# An antibody Fv against a Knr4/Smi1-like domain

An acidic surface with exposed backbone poses an awkward problem: its carboxylates and peptide groups are well served by water, and a binder must compensate for whatever water it displaces. This site, on a Knr4/Smi1-like domain-containing protein from Flavobacteriales, combined scattered aspartates with a glycine-rich loop and a small hydrophobic patch. All structures and binding outcomes described here were computed rather than measured.

Target sequence: MNNFILTEQVVTTLDVSNLEFEIGITLPEKYKEHILRFNGGCPDEKDCFKGKVIAHFYPIKYGKSPLEKTYDRIKDLLPNKFLNFAYDGGGNPFCFNLNDGINYGKIYYCPMDMGEVEPEFLANSFEEFMNGLTEDCDY

Starting Fv: VH: EVKLLESGGGLVQPGGSQKLSCAASGFYFDVIFMSWVRQAPGKGLEWIGEIKQDGDTINYTPSLKDKFIISRDNAKNTLYLQMSKVRSEDTALYYCARKGSSGSLYWGQGTTLTVSS VL: DIVMTQAAFSNPVTLGTSASISCRSSKSLQSRKSLRYFYWYLQKPGQSPQLLIYQVSKRASGVPDRFSSSGSGTDFTLRISRVEAEDVGVYYCAQNVDGPYTFGGGTKLEIK

Backbone model:
Amino acid sequence: MNNFILTEQVVTTLDVSNLEFEIGITLPEKYKEHILRFNGGCPDEKDCFKGKVIAHFYPIKYGKSPLEKTYDRIKDLLPNKFLNFAYDGGGNPFCFNLNDGINYGKIYYCPMDMGEVEPEFLANSFEEFMNGLTEDCDY
Amino acid sequence: EVKLLESGGGLVQPGGSQKLSCAASGFYFDVIFMSWVRQAPGKGLEWIGEIKQDGDTINYTPSLKDKFIISRDNAKNTLYLQMSKVRSEDTALYYCARKGSSGSLYWGQGTTLTVSS
Amino acid sequence: DIVMTQAAFSNPVTLGTSASISCRSSKSLQSRKSLRYFYWYLQKPGQSPQLLIYQVSKRASGVPDRFSSSGSGTDFTLRISRVEAEDVGVYYCAQNVDGPYTFGGGTKLEIK
């Protein structure tokens, strides 16, 4: 189990439900379990997945850049029903695909620092993503 | 093509104030972290600070925190540097920079501020 | 703040020969996480700095393979094989491991 540091104030199941209402999308269950333990913050030790550094998770409700605001700001720049849940050292988002069906909950990296967004598939689920985090980005 | 164009430099008297701008294009400015870096004539590079995408999370070189205010206007794709109580040692070429995925900096052409009595 | 130290000059080099540029950090950068945030930048005459190396040893896009870099702890070295006229400029090491992003003082590479 990877520890998170620099987290925001702890949130409740009601806060998570309010987020789902606000964005109009049902969130993956393992992701909701995570944010109830760690609201935002950054992975302490294992912060790398397939050569990508996960710098921070977006918090909900609290913090200067909560998920509610950032999703609303950038959703039209992302593929339909992709939701930003984390970002790298330059701000490029890690996203869920939350479209209904077989692809629901799959995780992508969406580079936005070079002019084109071409989502890169990373993992089949949040659980796979979190279990696949490593200390080393030499992948 | 990614472009960063700094402006607003020029001559300022000691004790004065100045606001620099950086117009950004060719990338999704709204999500990308931005920085200011300066270079005094004949000297090296000095990082001033970074502002995250929301405009509210700002980190400064500690010794420069009280001199500079970094801000951004995402609707205009513009980064700003406000400076106050300038001194002769603030004479420098001021660069706007965007942060890449690795945390590296990608630089504009710079704008020159000259502080002279 | 982490202080990055470089000599102000390399010896002038003959075109086609090799050059080395050293950088020392005031704090040991031993962990893979800390090494992740070590960079080299080149500032050619009259130009803005450009990224050469990130993560100690990885070349940025478009950087020729005659540039290489290594190091850990406090000592880092940029090597340029077969120096060309376009390599003239000031080379800066930099870090963003902890605290502010800091640069070395720069090392000027000159051609004989």
């Amino acid at each position: 189990m990877n520890n998170f540091i620099l987290t925001e104030q702890v949130v409740t199941t009601l806060d998570v439900s309010n987020l789902e209402f606000e964005i109009g999308i049902t969130l993956p269950e393992k992701y909701k379990e995570h944010i109830l333990r760690f609201n935002g913050g950054c992975p302490d030790e294992k912060d790398c997945f397939k050569g990508k550094v996960i710098a921070h998770f977006y918090p909900i409700k609290y913090g200067k850049s909560p998920l509610e605001k950032t999703y609303d700001r950038i959703k039209d720049l992302l593929p339909n029903k992709f939701l930003n849940f984390a970002y790298d050292g330059g701000g490029n988002p890690f996203c869920f695909n939350l479209n209904d069906g077989i692809n629901y909950g799959k995780i992508y990296y969406c580079p936005m620092d070079m002019g084109e967004v071409e989502p890169e598939f990373l993992a089949n689920s949040f659980e796979e993503f979190m279990n696949g985090l490593t200390e080393d980005c030499d992948y | 093509e990614v472009k960063l164009l700094e402006s607003g430099g020029g001559l300022v008297q000691p004790g004065g104030s100045q606001k620099l701008s950086c117009a950004a294009s060719g990338f999704y400015f709204d999500v990308i972290f931005m920085s200011w870096v300066r270079q005094a004539p004949g000297k090296g590079l000095e990082w001033i600070g970074e502002i995250k995408q929301d405009g509210d999370t700002i980190n400064y070189t500690p010794s420069l925190k009280d001199k500079f205010i970094i801000s951004r206007d995402n609707a205009k794709n513009t980064l700003y540097l406000q400076m106050s109580k300038v001194r002769s040692e603030d004479t420098a070429l001021y660069y706007c920079a965007r942060k890449g995925s690795s945390g590296s900096l990608y630089w504009g052409q710079g704008t020159t501020l000259t502080v002279s009595s | 703040d982490i202080v990055m130290t470089q000599a102000a000059f390399s010896n002038p080099v003959t075109l086609g020969t090799s050059a080395s540029i050293s950088c020392r950090s005031s704090k040991s950068l031993q962990s893979r996480k800390s090494l992740r945030y070590f960079y080299w930048y080149l500032q050619k005459p009259g130009q803005s700095p450009q990224l050469l190396i990130y993560q100690v040893s990885k070349r940025a896009s478009g950087v020729p393979d005659r540039f290489s870099s290594s190091g850990s702890g406090t000592d880092f070295t940029l090597r340029i094989s077969r120096v060309e006229a376009e390599d003239v400029g000031v080379y800066y090491c930099a870090q963003n491991v902890d605290g502010p992003y800091t640069f070395g003082g720069g090392t000027k590479l000159e051609i004989k």

Numbering is sequential along each chain and follows no antibody scheme. Antibody residues carry VH or VL, and residues without a chain label belong to the target. A script chose the substitutions, and each candidate was built on and compared with the working design, the best one up to that point.

## The light-chain edge and CDR-H3

The first candidate combined VH G26Y, VH T57R and VL R36Y, and its predicted affinity was compromised. VL Arg36 had formed a salt bridge with Asp47 while resting on Val53. The tyrosine kept Val53, reached Cys137 and hydrogen-bonded to the Gly51 backbone, but could not pair with the charge. VH Arg57 gained a hydrogen bond to Tyr87, and VH Tyr26 retained the backbone bond to Gly115. The lost salt bridge was a plausible cost, though it was not isolated.

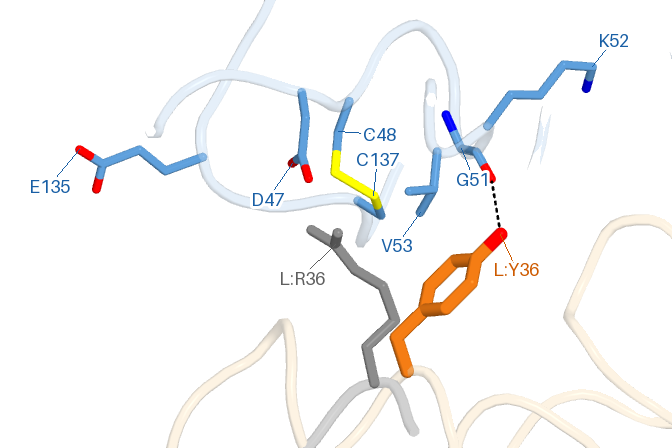
VL R36Y, with the old side chain in gray, the new one in orange, and target residues including Asp47, Gly51, Val53 and Cys137 in blue. Dashes in these pictures mark polar contacts in a single prediction; some don't hold up in repeat predictions, and the text doesn't count them.

Benchmarked against the working design, still the starting Fv, the candidate with VH G26D, R98N, K99R and G100A ranked lower for predicted binding. VH Asn98 gave up the arginine's salt bridge and hydrogen bond to Asp113. VH Asp26 and VH Ala100 lost the backbone bonds that the glycines had made to Gly115 and Gly90, respectively, while VH Arg99 only grazed the glycine loop, as the lysine had. Polar anchors had gone without replacement, which probably explained the decline.

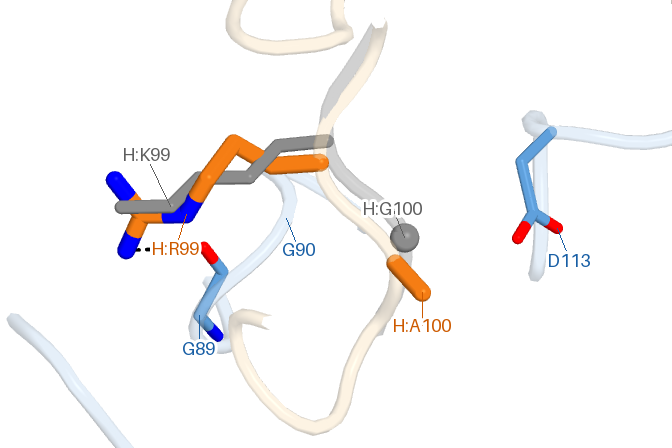
VH G100A and K99R beside target Gly89, Gly90 and Asp113.

## CDR-H1 and the surrounding loops

With VH Y28G swapped in, the Fv ended up a stronger predicted binder, and this became the working design. The tyrosine had lain against Leu77, Met112 and Val117; glycine kept only the main-chain hydrogen bond to Met112. VH Arg98 also lost its packing and salt bridge with Asp113. These losses did not explain the gain. Glycine may have let the loop settle more comfortably, but that was conjecture.

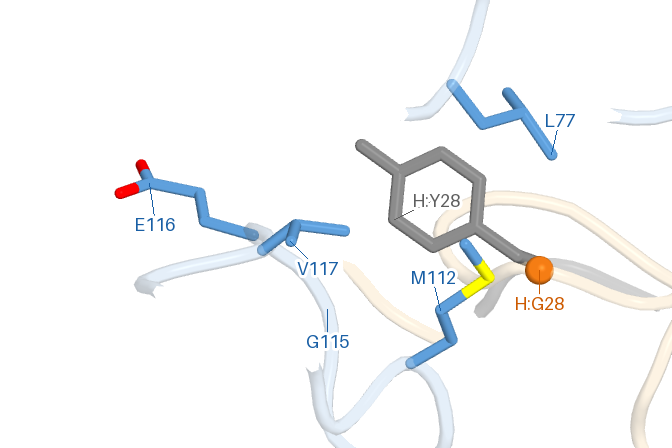
VH Y28G near target Leu77, Met112 and Val117.

Against the target, the candidate carrying VH F33A, D56W and G100T with VL R36E was predicted to perform far worse than the working design. It could not be placed reliably on the target, so there were no new contacts to read. VH Phe33 had covered Tyr87 and the stretch from Gly89 to Gly91, a surface alanine could hardly span, and VL Glu36 put an acid where Asp47 had found a positive partner. Either could have been damaging, as could the added bulk at the other positions.

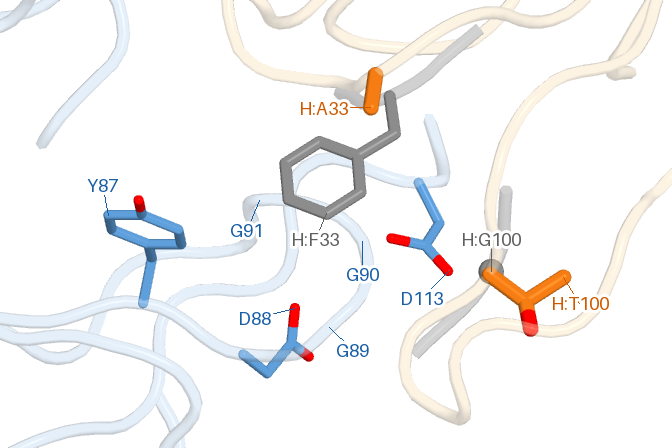
VH F33A and G100T with target Tyr87 through Gly91 and Asp113.

VH G28H appeared to impair modelled binding. Histidine kept the backbone bond to Met112, restored packing against Leu77, Met112 and Val117, and added a hydrogen bond to the Gly115 backbone. Among the shifts elsewhere, VH Arg98 traded its bond to the Asp113 backbone for a salt bridge, VH Val2 left Met114, and VH Lys99 left Gly90. The contacts gave no clear reason for the result, and glycine stayed in the working design.

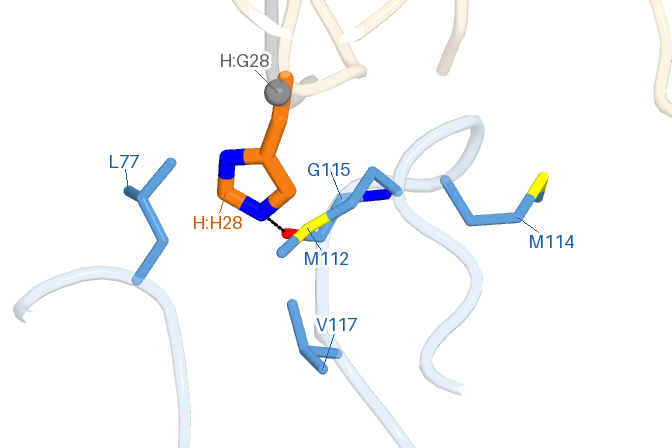
VH G28H among target Leu77, Met112, Gly115 and Val117.

With VL K33N, binding was expected to be poorer. In the working design the lysine only brushed Asp44, Glu45 and Asp47, whereas asparagine made a hydrogen bond to the Asp44 backbone. A positive charge can attract an acidic cluster without close contact, so neutralizing it may have cost more than the bond returned. VH Asp30 also lost its backbone bond to Arg73, and VH Lys99 its contact with Gly90.

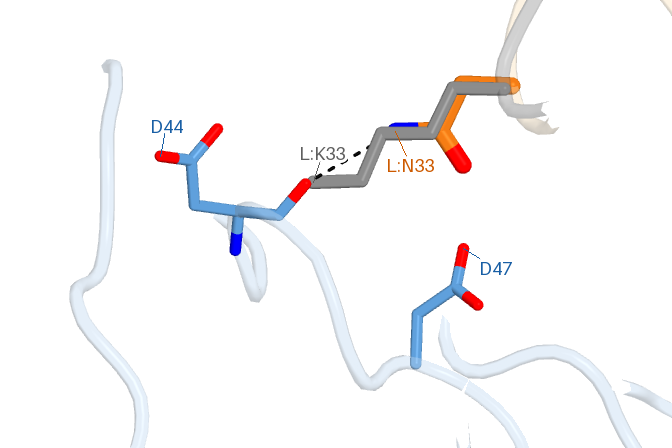
VL K33N near target Asp44 and Asp47, with the old binder laid onto the new pose.

## The hydrophobic patch and the glycine loop

Predicted affinity for VH V31T was compromised. Valine had nestled against Ile74, Pro93 and Met112, but threonine held only Ile74. The two side chains have nearly the same shape, so this was a fairly clean comparison of polarity: a hydroxyl in place of a methyl probably suited these nonpolar neighbours poorly.

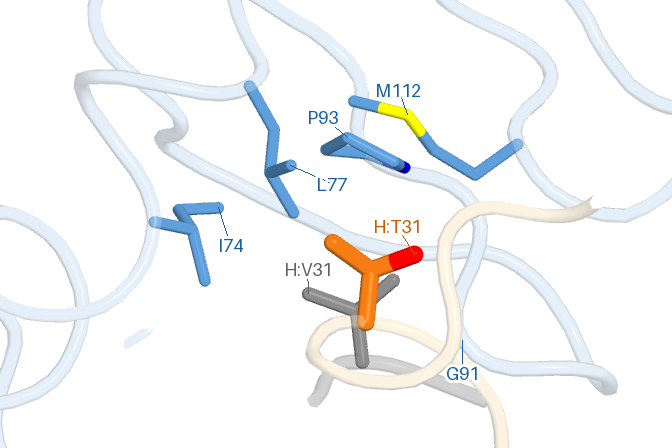
VH V31T beside target Ile74, Pro93 and Met112.

Set beside the working design, the candidate with VH F33Y, G100Y and Y106L ranked far lower for computed binding. VH Tyr33 kept most of the phenylalanine's contacts, including the backbone bond to Gly90, but lost Gly89. VH Tyr100 added a large ring without gaining any firm contact. VH Leu106 no longer reached Met114, and VH Val2 came away from it too. Crowding at the glycine loop and uncovering Met114 were both possible causes.

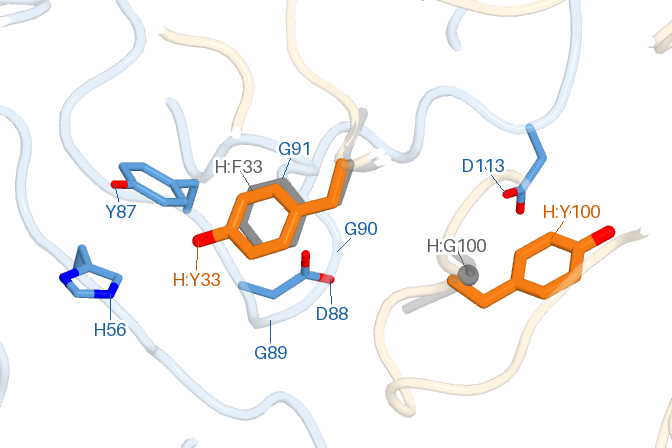
VH F33Y and G100Y with target Tyr87, Gly89, Gly90, Gly91 and Asp113.

Swapping in VH G26N left the Fv predicted to bind much like the working design. Glycine and asparagine alike only skimmed Gly115, consistent with a peripheral position where the amide had little to do. The substitution was not carried forward.

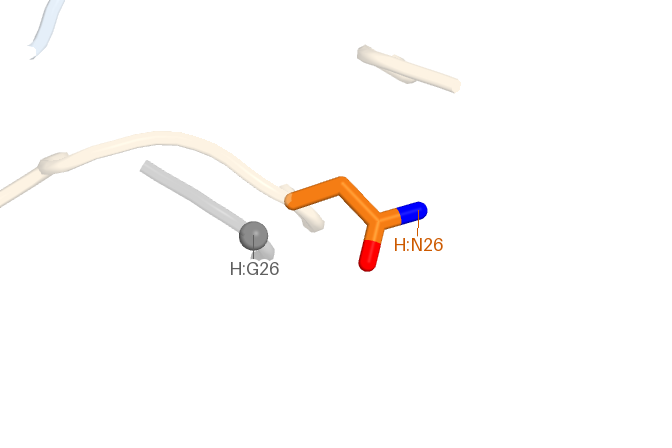
VH G26N, with no target residue close enough to be drawn.

## The helix face and the Asp113 loop

The candidate with VH D30L, Q53P and K99V plus VL R32K performed better than the working design in the predictions, and all four substitutions were kept. VH Leu30 preserved the backbone hydrogen bond to Arg73 and added packing against Leu77 on the target's helix. VH Pro53 remained marginal, like the glutamine before it, and VH Val99 touched Gly90 as the lysine had. VL Lys32 drew back from Asp136, while VL Arg36 gained a bond to the Glu135 backbone. The new hydrophobic contact was an attractive explanation, but the gain belonged to the set.

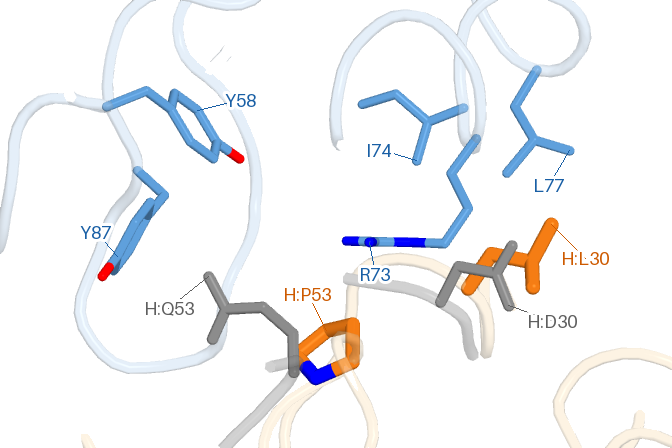
VH D30L and Q53P near target Tyr58, Arg73, Ile74 and Leu77.

VH F27S appeared to weaken predicted binding. The phenylalanine had leaned on Asp113, whereas serine made only a glancing approach to Leu77. The effects spread along the loop: VH Gly28 lost its backbone bond to Met112 and VH Val31 lost Pro93, although the VH amino terminus found new contacts with Asp113 and Met114. This suggested that the ring helped position CDR-H1 as a whole.

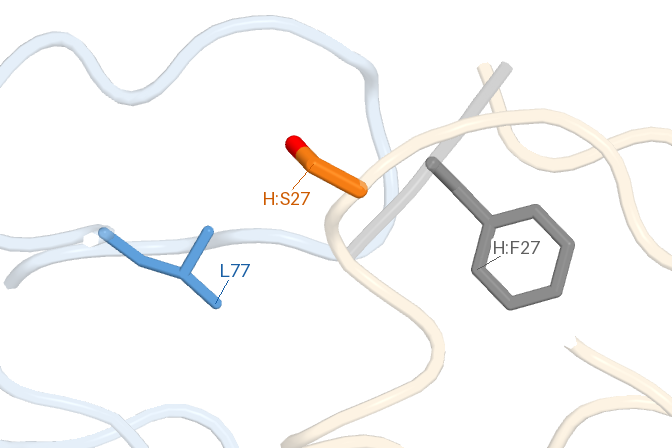
VH F27S and target Leu77, with the old binder laid onto the new pose.

Once VH I32E was made, binding was expected to be far poorer. Both side chains lay against Asp113, so the partner was unchanged, but the chemistry was very different. Glutamate brought a carboxylate next to another, and repulsion together with the cost of partly burying a charge was the likely reason for so large a drop.

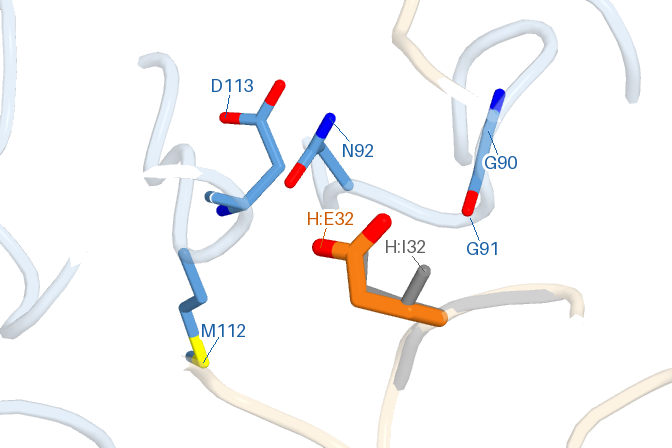
VH I32E beside target Gly90, Met112 and Asp113.

## Across the heavy- and light-chain contacts

Predicted affinity for VH G28H and S101D together with VL R36K was improved, and this candidate became the working design. VL Lys36 kept the arginine's salt bridge to Asp47, contact with Val53 and bond to the Glu135 backbone, and added packing against Asp47 and Cys137. VH His28 covered Leu77 and Met112 and bonded to the Gly115 backbone, as VH Gly26 now did again. VH Leu30 moved off Leu77 and exchanged its bond to Arg73 for packing. VH Asp101 retained the serine's backbone bond to Gly89, despite sitting near the like charge of Asp88.

The same histidine had fared worse alone in an earlier background. Either its surroundings now suited it, or its companion substitutions outweighed its cost; this candidate could not distinguish the two.

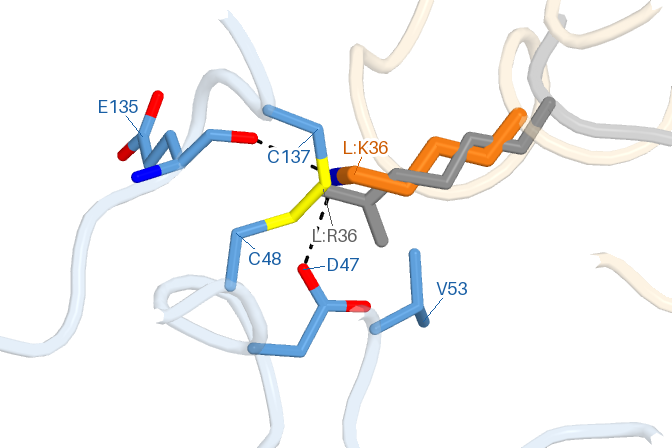
VL R36K with target Asp47, Val53, Glu135 and Cys137.

Compared with that working design, the candidate bearing VH F27V and P53D with VL Y37L and K58Q ranked lower for predicted binding. VH Val27 still touched Asp113 but lost Met114. VL Gln58 exchanged the lysine's packing and backbone bond at Cys137 for a hydrogen bond to Asp138, and VL Leu37 lost a faint contact with Val53. VH Asp53 gained a salt bridge to Arg73 and VH Leu30 reached Ile74 and Leu77, apparently without offsetting the losses.

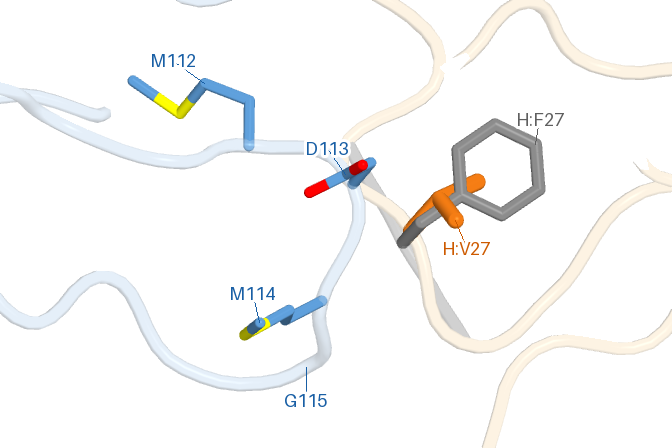
VH F27V beside target Met112, Asp113, Met114 and Gly115.

## The whole interface

The best design overall carried VH Y28H, D30L, Q53P, K99V and S101D, with VL R32K and R36K. It ranked far above the starting Fv for predicted binding, and its interface was modelled with confidence.

Final Fv: VH: EVKLLESGGGLVQPGGSQKLSCAASGFHFLVIFMSWVRQAPGKGLEWIGEIKPDGDTINYTPSLKDKFIISRDNAKNTLYLQMSKVRSEDTALYYCARVGDSGSLYWGQGTTLTVSS VL: DIVMTQAAFSNPVTLGTSASISCRSSKSLQSKKSLKYFYWYLQKPGQSPQLLIYQVSKRASGVPDRFSSSGSGTDFTLRISRVEAEDVGVYYCAQNVDGPYTFGGGTKLEIK

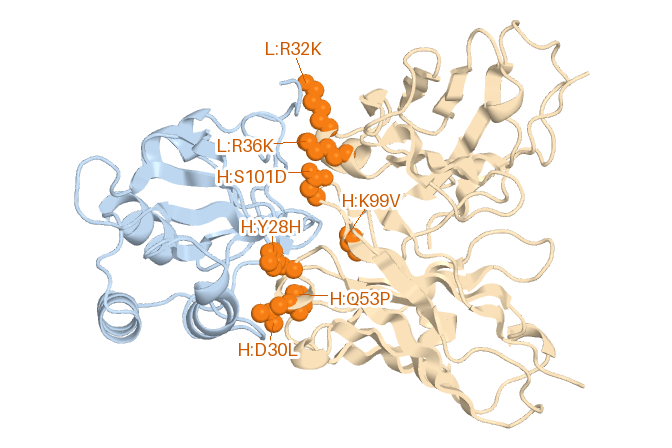
The final complex, with the target in pale blue, the binder in pale orange and side chains that differ from the start as orange spheres.

The predictions favored a largely hydrophobic CDR-H1 across the target's helix and the loop from Met112 to Gly115. Single substitutions supported an aromatic ring at VH 27 and nonpolar side chains at VH 31 and VH 32. VH Leu30 and VH Phe33 completed that surface, though they were only varied in combination. VH 28 bonded to Met112 through its backbone with each side chain tried, and extra packing there was no guarantee of improvement.

Along the glycine loop, the favored design used main-chain hydrogen bonds from VH Phe33, VH Gly100 and VH Asp101; every candidate that enlarged VH Gly100 fared worse, always alongside other substitutions. Around the rim, the predictions favored positive side chains facing the target's acids: VH 98 at Asp113, VL 32 at Asp136, VL 33 near Asp44 and VL 36 at Asp47. They argued against stripping those charges, shrinking VH Phe27 or making VH 31 polar, and most clearly against an acid at VH 32 beside Asp113.